The target is the bacterial type IV pili twitching motility protein PilT.

Target sequence: MQLSFVLQAVITQSLLPRIGGGRVPAVEVMVVTPAIRALIREDKVHQIYSAIQAGGKYGMQTMNMSLASLYLKRLITIEDAMRRSPDPNELSELIARQQMQAPARKGF

Starting antibody Fv, with heavy (H:) and light (L:) chains each numbered sequentially: VH: QVQLQQSGPELVRPGASVKMSCKASGYTFTLFAMHWVKQRPGQALEWIGMIYPSKGEFTLNQKFRGKATLNVDKSSNTAYMQLSSLTSEDSAVYYCARDHSDLAYWGQGTTLTVSS VL: DIQMTQSPASLSASVGETVTITCRASENITDWFTWYQQKQGKSPQLLVYNAAIRAEGVPSRFSGSGSGTQFSLKINSLQPEDFGGYFCQHNSFPGTTFGGGTKLEVK

Predicted structure:
């Protein structure tokens, strides 16, 4: 409960092997909006994930959204993305949605 | 060990339909796209389309719209391709392949012969 | 559609020679580009991905290079097992296209 009064954001990082060498971070970003603050206060942790997922205009992203972006940029392999995913089925669906809807990817 | 085992050769008459299979093992079938590729004798590879097994959503090369239909059976880890209204131009080896990042895997191919 | 123009279509060489195969994309595809090897009667096998990264188990005598629209595969000191077919591919989804192929034959 006291965290709901002072918390501004939570960032979770996972480091993955980069294709070609080195490492690249995948990051989950939760910005504590009034809606998320209410969910924390009410102990509705399971709804926070959906709020992050919908919060792109506040700079929020889930771990899976970050992993999908890194894979689609060819920075990590699909196997490493799936290994680090908290929900591999959701990750697969995010990737599929972007590949089925997007024109050829010629940069971002 | 990722393995893709395709169904055996098919000999069919023009105008018929054929359904061929690709059974996957060694990985979680629903997590990775399955691709289908055509190769006529002595010719280049031609991409047919891909399917995401989780929801069965697929996309096709425009050349194969109306010709090919892609499906999966999640319970048997098997992808299927049906080709309809067969002509001699459909005589080829057909491959299934899992997503082609650094772990791309190909089936052994299914030979289709369409003869009158 | 992005067209992949692969050359040469056929190439004769001896064991120990160095050869280069090229592929040109009709549009900028950055490094979303793949090389496959296909031996007669066999399925294709991944050789190089992201233009320059060798797949697991691929010998160091194979090297890929290029970005944008121009790509090449160099095979140093050919071995007997290197003769066969080679194909390029762009993998800019949702569409993908293969090059016309190169048949590498022993002289």
């Amino acid at each position: 409960m006291q965290l709901s009064f002072v918390l501004q954001a939570v960032i979770t990082q996972s480091l993955l092997p980069r294709i070609g060498g080195g490492r690249v971070p995948a990051v989950e970003v939760m910005v504590v909006t009034p809606a998320i603050r209410a969910l924390i206060r009410e102990d509705k942790v399971h709804q926070i994930y959906s709020a992050i997922q919908a919060g792109g205009k506040y700079g929020m992203q889930t771990m899976n959204m970050s992993l999908a972006s890194l894979y689609l940029k060819r920075l990590i392999t699909i196997e490493d993305a799936m290994r680090r995913s908290p929900d591999p089925n959701e990750l697969s669906e995010l990737i599929a949605r972007q590949q089925m809807q997007a024109p050829a990817r010629k940069g971002f | 060990q990722v393995q893709l085992q395709q169904s055996g050769p098919e000999l069919v008459r023009p105008g018929a339909s054929v359904k061929m299979s690709c059974k996957a093992s060694g990985y979680t079938f629903t997590l990775f796209a399955m691709h289908w590729v055509k190769q006529r004798p002595g010719q280049a590879l031609e991409w047919i389309g891909m399917i995401y097994p989780s929801k069965g959503e697929f996309t096709l090369n425009q050349k194969f719209r109306g010709k090919a239909t892609l499906n999966v059976d999640k319970s048997s880890n098997t992808a299927y391709m049906q080709l309809s209204s067969l002509t001699s131009e459909d005589s080829a080896v057909y491959y299934c392949a899992r997503d082609h990042s650094d772990l791309a895997y190909w089936g052994q191919g299914t030979t289709l012969t369409v003869s009158s | 559609d992005i067209q992949m123009t692969q050359s040469p279509a056929s190439l004769s060489a001896s064991v120990g020679e160095t050869v280069t195969i090229t592929c040109r994309a009709s549009e900028n595809i950055t490094d979303w580009f793949t090389w496959y090897q296909q031996k007669q009667g066999k399925s294709p096998q991944l050789l190089v991905y992201n233009a320059a990264i060798r797949a697991e188990g691929v010998p160091s005598r194979f090297s890929g290079s290029g970005s944008g629209t121009q790509f090449s595969l160099k095979i140093n000191s050919l071995q007997p097992e290197d003769f066969g077919g080679y194909f390029c591919q762009h993998n800019s989804f949702p569409g993908t296209t293969f090059g016309g192929g190169t048949k590498l034959e022993v002289k």

All complexes were modeled, so every binding outcome is a prediction rather than a measurement.

## Mutant 1

H:A33→L + H:K55→R + H:S101→M ranked better than the starting design and became the reference. Neither H:A33 in CDR-H1 nor H:S101 in CDR-H3 had steadily touched the target, whose residues carry no prefix here. The longer leucine reached Q99 and M100, and the methionine reached T77. In CDR-H2, lysine had lain against E93, close to the like charge of R97, whereas arginine formed a salt bridge with E93. H:Y52 also traded its hydrogen bond to Q99 for bonds to S92 and E93. Any of these could have contributed.

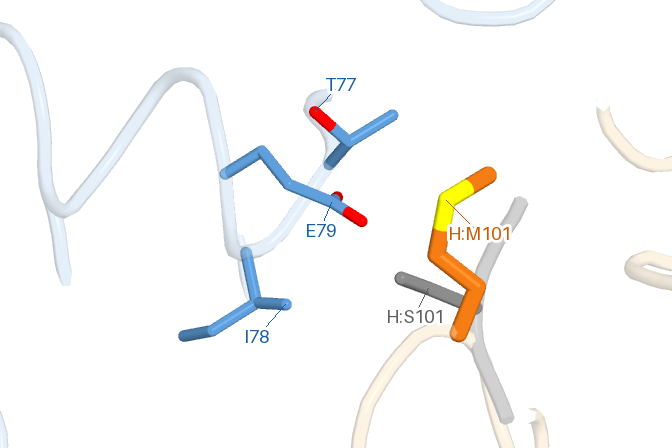
H:S101→M near T77, I78 and E79, with the old side chain gray, the new one orange and target residues blue. Throughout, dashed lines are the polar contacts of just the one model drawn; the discussion ignores those that don't recur across predictions.

## Mutant 2

H:M50→I + H:Y52→F was predicted to be neutral and was not kept. Isoleucine preserved the contact with M100. Phenylalanine lost the tyrosine's hydrogen bonds but lay along S92, E93, A96 and M100, suggesting that the ring mattered more than its hydroxyl.

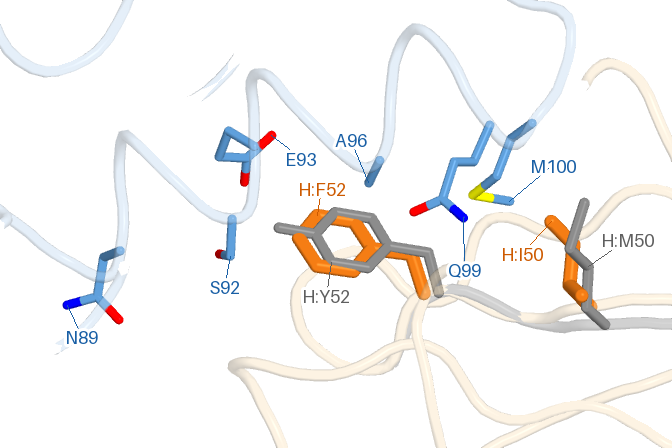
H:Y52→F and H:M50→I with S92, E93, A96 and M100.

## Mutant 3

H:T30→L + H:Y52→A ranked far worse. No reliable complex emerged, so the new contacts were unknown. H:T30 had only grazed S92, making removal of the well-seated H:Y52 ring the likelier cause.

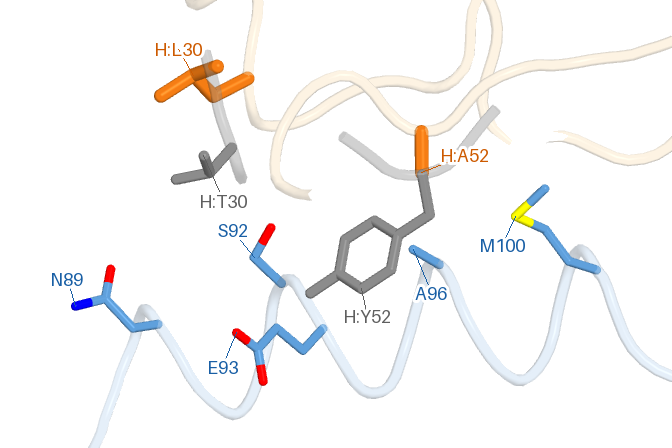
H:Y52→A and H:T30→L near S92, E93, A96 and M100.

## Mutant 4

H:Y52→M + L:N50→E was predicted to be strongly deleterious. Methionine still touched E93, A96 and M100, but without the ring or its hydrogen bonds. In CDR-L2, glutamate exchanged the asparagine's hydrogen bond to the R74 backbone for a salt bridge with R74. An added charge pair thus did not ensure a better design.

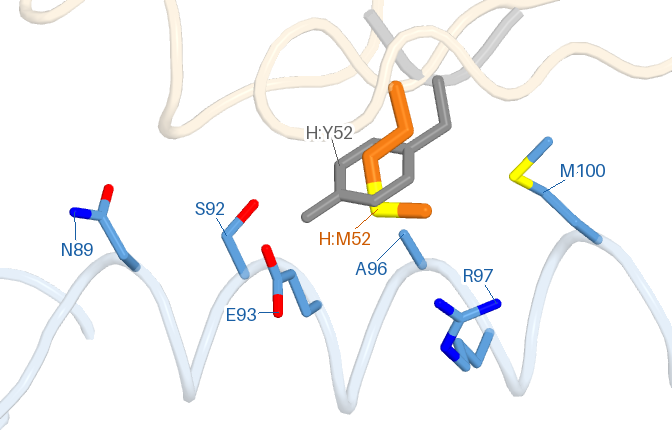
H:Y52→M beside E93, A96 and M100.

## Mutant 5

H:L31→T + L:Y49→N ranked worse. Threonine retained the backbone hydrogen bond to S92 and the contact with N89, but lost M82 and P88. The framework residue L:Y49 had covered I19, while asparagine merely brushed R74. Both changes gave up nonpolar contact, a plausible cost.

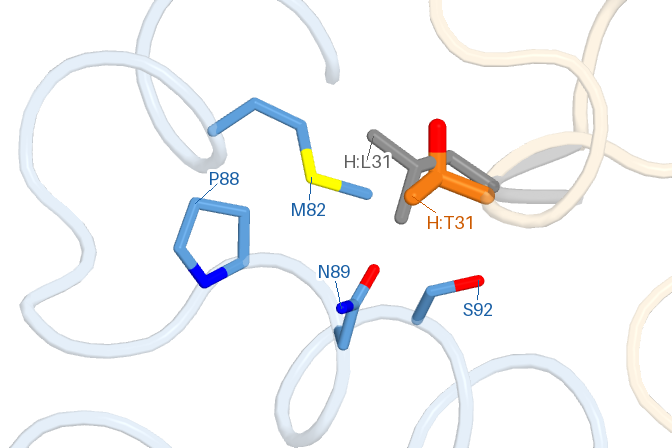
H:L31→T with M82, P88, N89 and S92.

## Mutant 6

The prediction for H:L33→K + H:Y52→R + L:Y49→Q was severely damaging, and the binder could not be placed with confidence. Two positive charges replaced side chains that had rested on M100, and the ring over I19 disappeared. These nonpolar surfaces probably suited the original residues better.

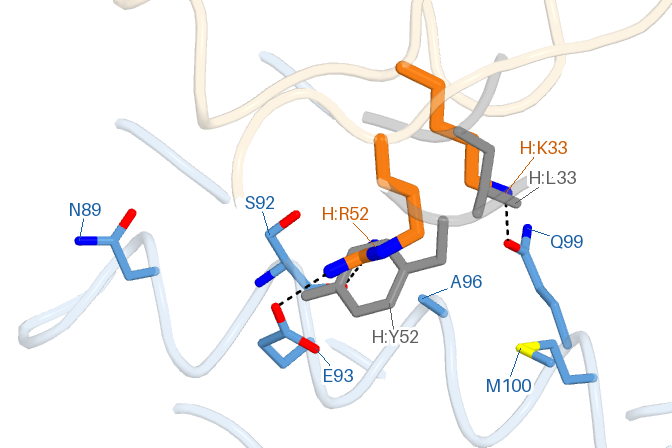
H:Y52→R and H:L33→K near E93, A96, Q99 and M100.

## Mutant 7

H:L33→G + H:D102→N + L:N50→T fell far below the reference, with no dependable binding geometry. Glycine removed the side chain that had met Q99 and M100. The other changes altered two partners of R74, the salt-bridging H:D102 and the hydrogen-bonding L:N50. Their separate effects could not be resolved.

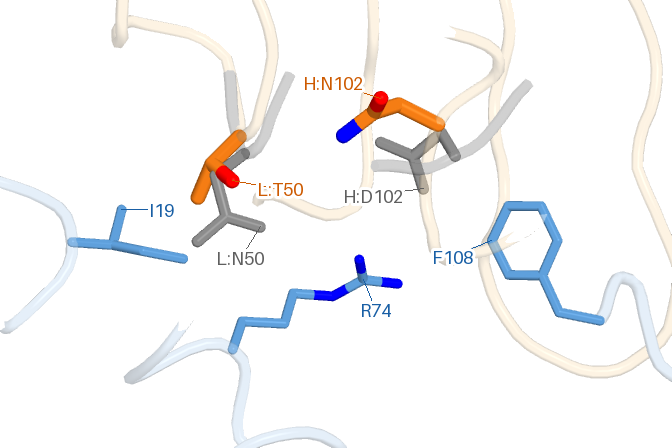
L:N50→T and H:D102→N near I19 and R74.

## Mutant 8

H:M50→D + L:P94→R was predicted to be highly deleterious and left the complex uncertain. H:M50 had touched M100, and L:P94 in CDR-L3 had touched P103. Neither target side chain offers a charge partner, so burying aspartate or arginine there would probably be costly.

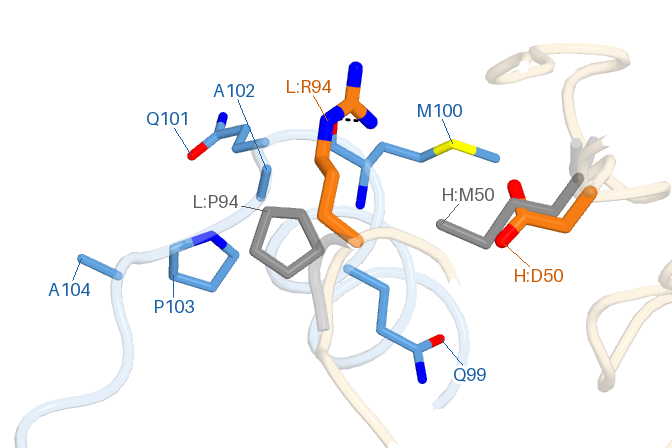
L:P94→R and H:M50→D near M100, Q101 and P103.

## Mutant 9

H:L31→G + L:N50→Y ranked much worse, again without a trustworthy arrangement. Glycine could not fill the leucine's place against M82, P88 and N89, and tyrosine may have been too bulky where asparagine had bonded to R74.

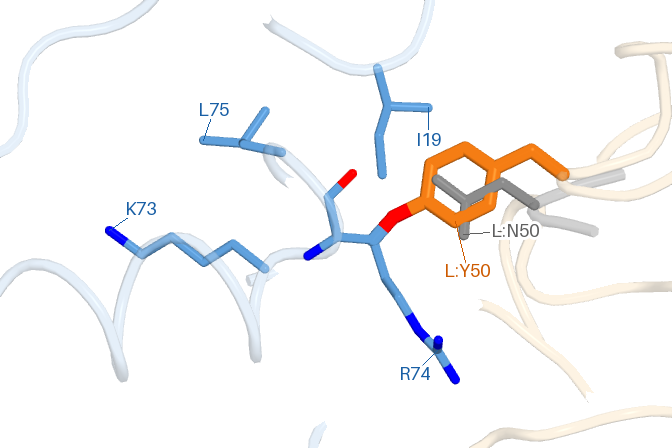
L:N50→Y near I19, K73, R74 and L75.

## Mutant 10

H:I51→W + H:M101→E + L:N50→D was predicted to be very damaging, and its placement was unresolved. H:I51 had hardly reached M100, so tryptophan may have disturbed the antibody itself. Glutamate put a negative charge where methionine had touched T77, near the acidic E79, while aspartate altered the partner of the R74 backbone.

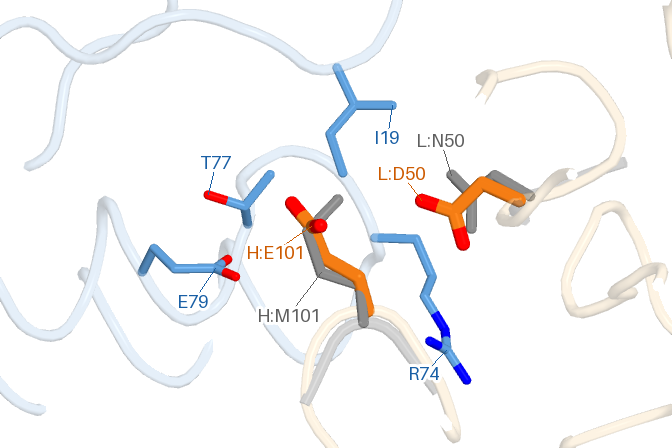
H:M101→E and L:N50→D, laid onto the reference pose, with R74, T77 and E79.

## Mutant 11

H:I51→R + L:N50→S + L:N91→G ranked below the reference. Arginine found no stable partner. Serine hydrogen-bonded to R74, but the bond to its backbone was gone, and glycine lost the bonds that L:N91 had made to R74. A thinner network around this arginine may explain the decline.

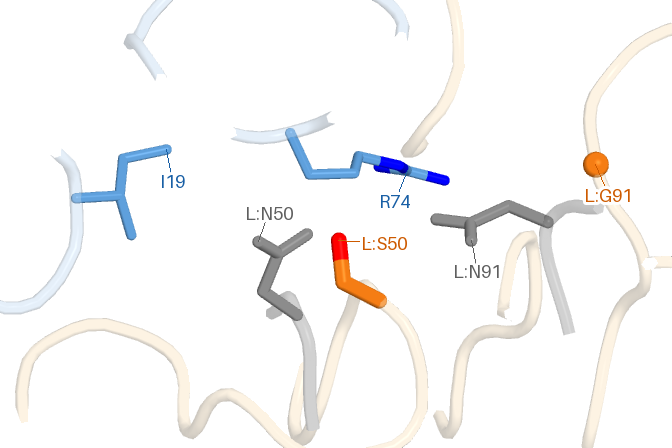
L:N50→S and L:N91→G with I19 and R74.

## Mutant 12

H:L31→I + L:N50→E was predicted to be strongly deleterious and gave no credible complex. Isoleucine branches closer to the backbone than leucine and may have fitted poorly against M82 and P88. However, L:N50→E had also appeared in mutant 4 and could have been responsible.

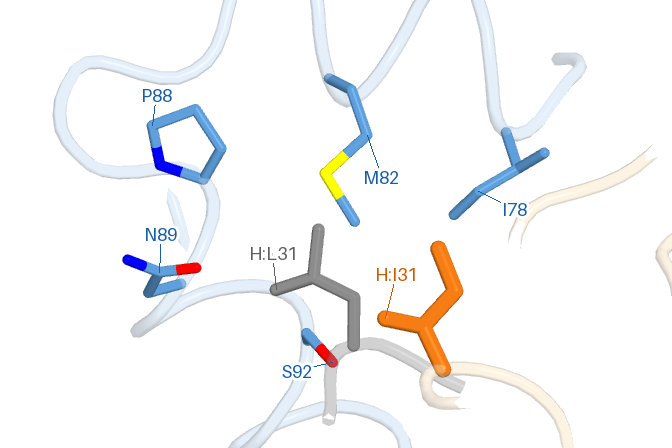
H:L31→I near M82, P88, N89 and S92.

## Mutant 13

H:L31→D + H:R55→Y ranked worse, and the binder adopted a different pose. Aspartate left the leucine's patch for T77, forming a salt bridge with R83 but approaching the like charge of D80. Tyrosine lost the E93 salt bridge and only skimmed E79, M82 and R83. The new contacts apparently did not repay the old ones.

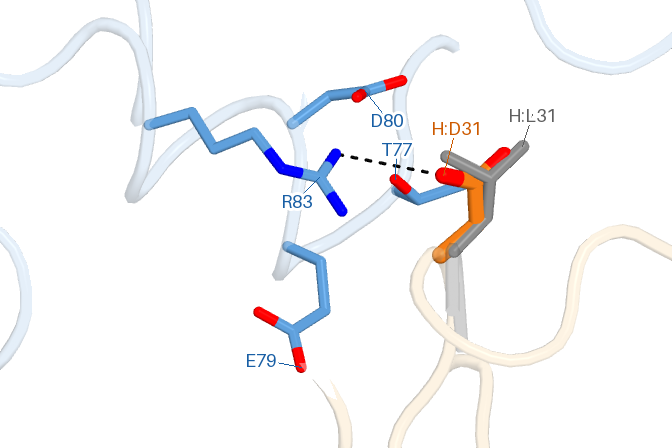
H:L31→D, with the old binder laid onto the new pose, beside T77, D80 and R83.

## Mutant 14

H:D102→N + L:F93→P was predicted to be beneficial and became the reference. Asparagine gave up the salt bridge with R74, but L:D31 in CDR-L1 gained one, along with a backbone hydrogen bond. L:N50 lost its bond to the R74 backbone. Proline, like the phenylalanine before it, touched the target only lightly near Q99. The contacts did not clearly explain the gain, though R74 may have been better served by its new partner.

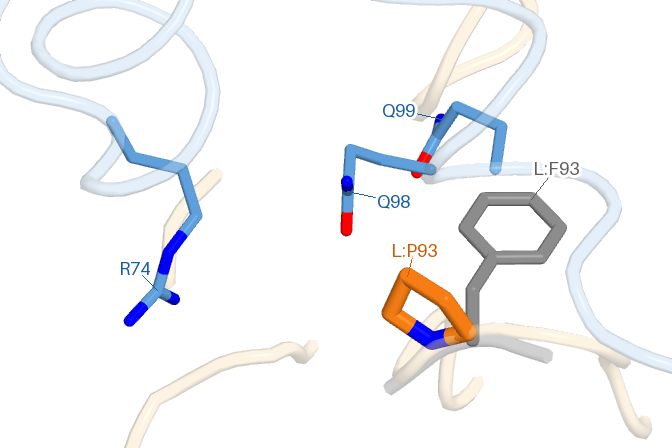
L:F93→P with R74, Q98 and Q99.

## Mutant 15

H:F32→Y + H:S54→R ranked better still and was carried forward as the reference. Tyrosine preserved the aromatic contact with I78. Serine had scarcely reached E93, whereas the long, positive arginine formed a salt bridge with it and hydrogen-bonded to N89. Elsewhere, H:M101 gained a backbone hydrogen bond to Y71, and H:Y52 lost its bond to the E93 side chain. Arginine offered the more visible explanation, but was not tested alone.

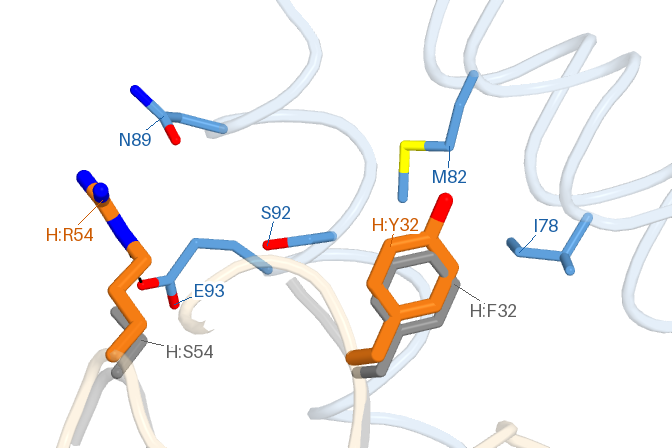
H:S54→R and H:F32→Y with I78, N89 and E93.

## Mutant 16

H:L31→A + H:L33→V was predicted to be severely damaging. Both shorter side chains drew back from the target: alanine only brushed M82 and S92, and valine lost M100, retaining faint contact with A96 and Q99. The bond from H:R54 to N89 and the L:D31 salt bridge also vanished, although L:N50 and L:N91 regained hydrogen bonds to R74.

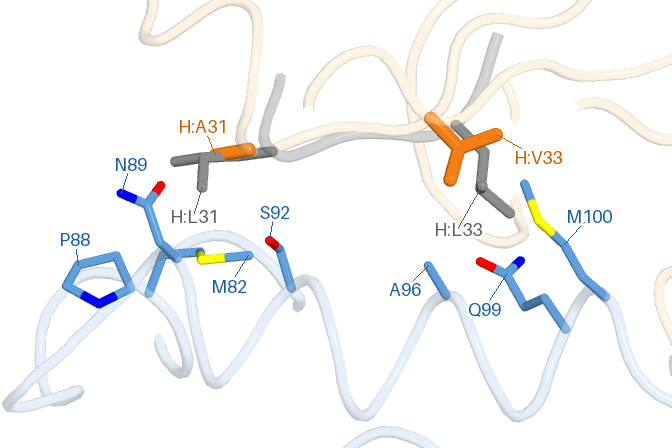
H:L31→A and H:L33→V with M82, P88, Q99 and M100.

## Mutant 17

H:M101→V + L:N50→D ranked worse. Methionine had by now spanned Y71, L72 and R74, while valine touched only Y71 and lacked the backbone hydrogen bond. Aspartate stayed against R74 without forming a salt bridge, so it seemingly offered little in return for that lost reach.

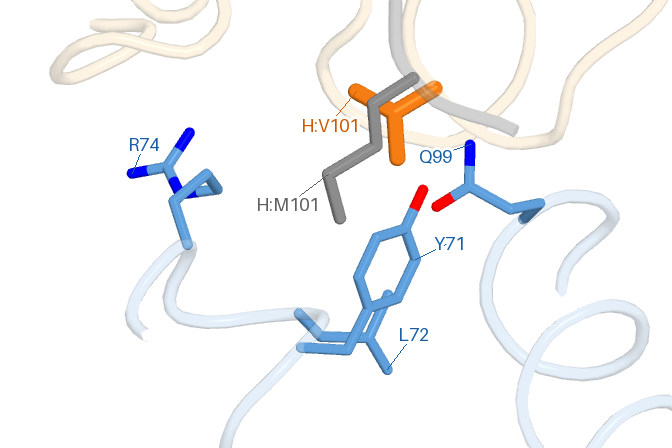
H:M101→V with Y71, L72 and R74.

## Mutant 18

H:L33→V + L:I53→V was predicted to be tolerated, with no gain, and the reference stayed. L:V53 maintained the contact with I19. H:V33 again lost M100, while H:M50 picked up Q99. Since the same valine was accepted here, H:L31→A was probably the main liability in mutant 16.

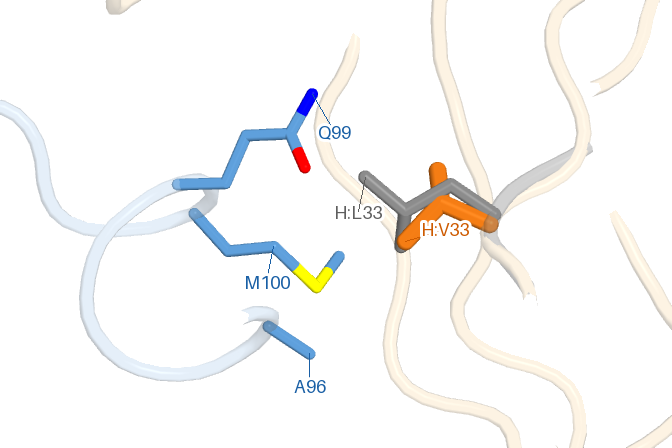
H:L33→V with A96, Q99 and M100.

## What the predictions favor

The best design was mutant 15, carrying H:F32→Y + H:A33→L + H:S54→R + H:K55→R + H:S101→M + H:D102→N + L:F93→P. It ranked far better than the start, with moderate confidence in its modeled interface.

Final sequence: VH: QVQLQQSGPELVRPGASVKMSCKASGYTFTLYLMHWVKQRPGQALEWIGMIYPRRGEFTLNQKFRGKATLNVDKSSNTAYMQLSSLTSEDSAVYYCARDHMNLAYWGQGTTLTVSS VL: DIQMTQSPASLSASVGETVTITCRASENITDWFTWYQQKQGKSPQLLVYNAAIRAEGVPSRFSGSGSGTQFSLKINSLQPEDFGGYFCQHNSPPGTTFGGGTKLEVK

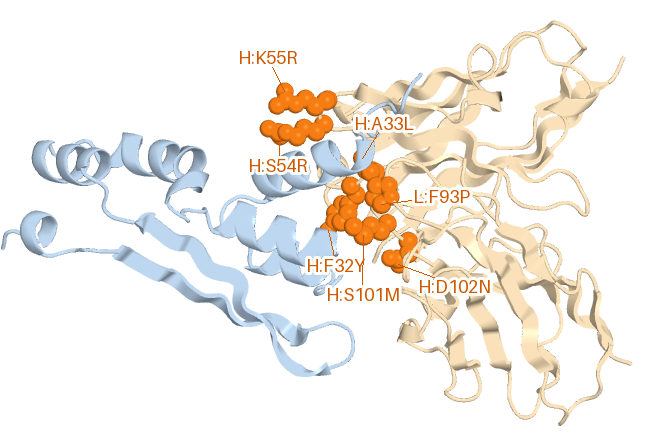
The whole final complex, with the target pale blue, the binder pale orange and side chains that differ from the start as orange spheres.

Because changes came in groups, the preferences at single positions were inferred. Along the target's helices, the predictions favored leucine at H:31 against M82 and P88, an aromatic ring at H:52 across S92, E93, A96 and M100, and arginines at H:54 and H:55 facing E93. Nonpolar residues at H:33 and H:50 suited the surface around M100, with some latitude in size.

H:Y32 covered I78, and methionine at H:101 was favored for its reach across Y71, L72 and R74. H:H100 lay among Y71, I78, I95 and Q99, and H:R98 paired with E79, though neither was varied. In the light chain, L:Y49 and L:I53 covered I19, L:P94 met P103, and L:D31, L:W32 and L:N50 surrounded R74.

The predictions argued against replacing H:L31, removing the ring at H:52 or putting charges against M100. Every mutant that altered L:N50 also ranked worse, including those that offered R74 an acidic partner. Added charge fared best at H:54, where it complemented E93 while the nonpolar contacts stayed in place.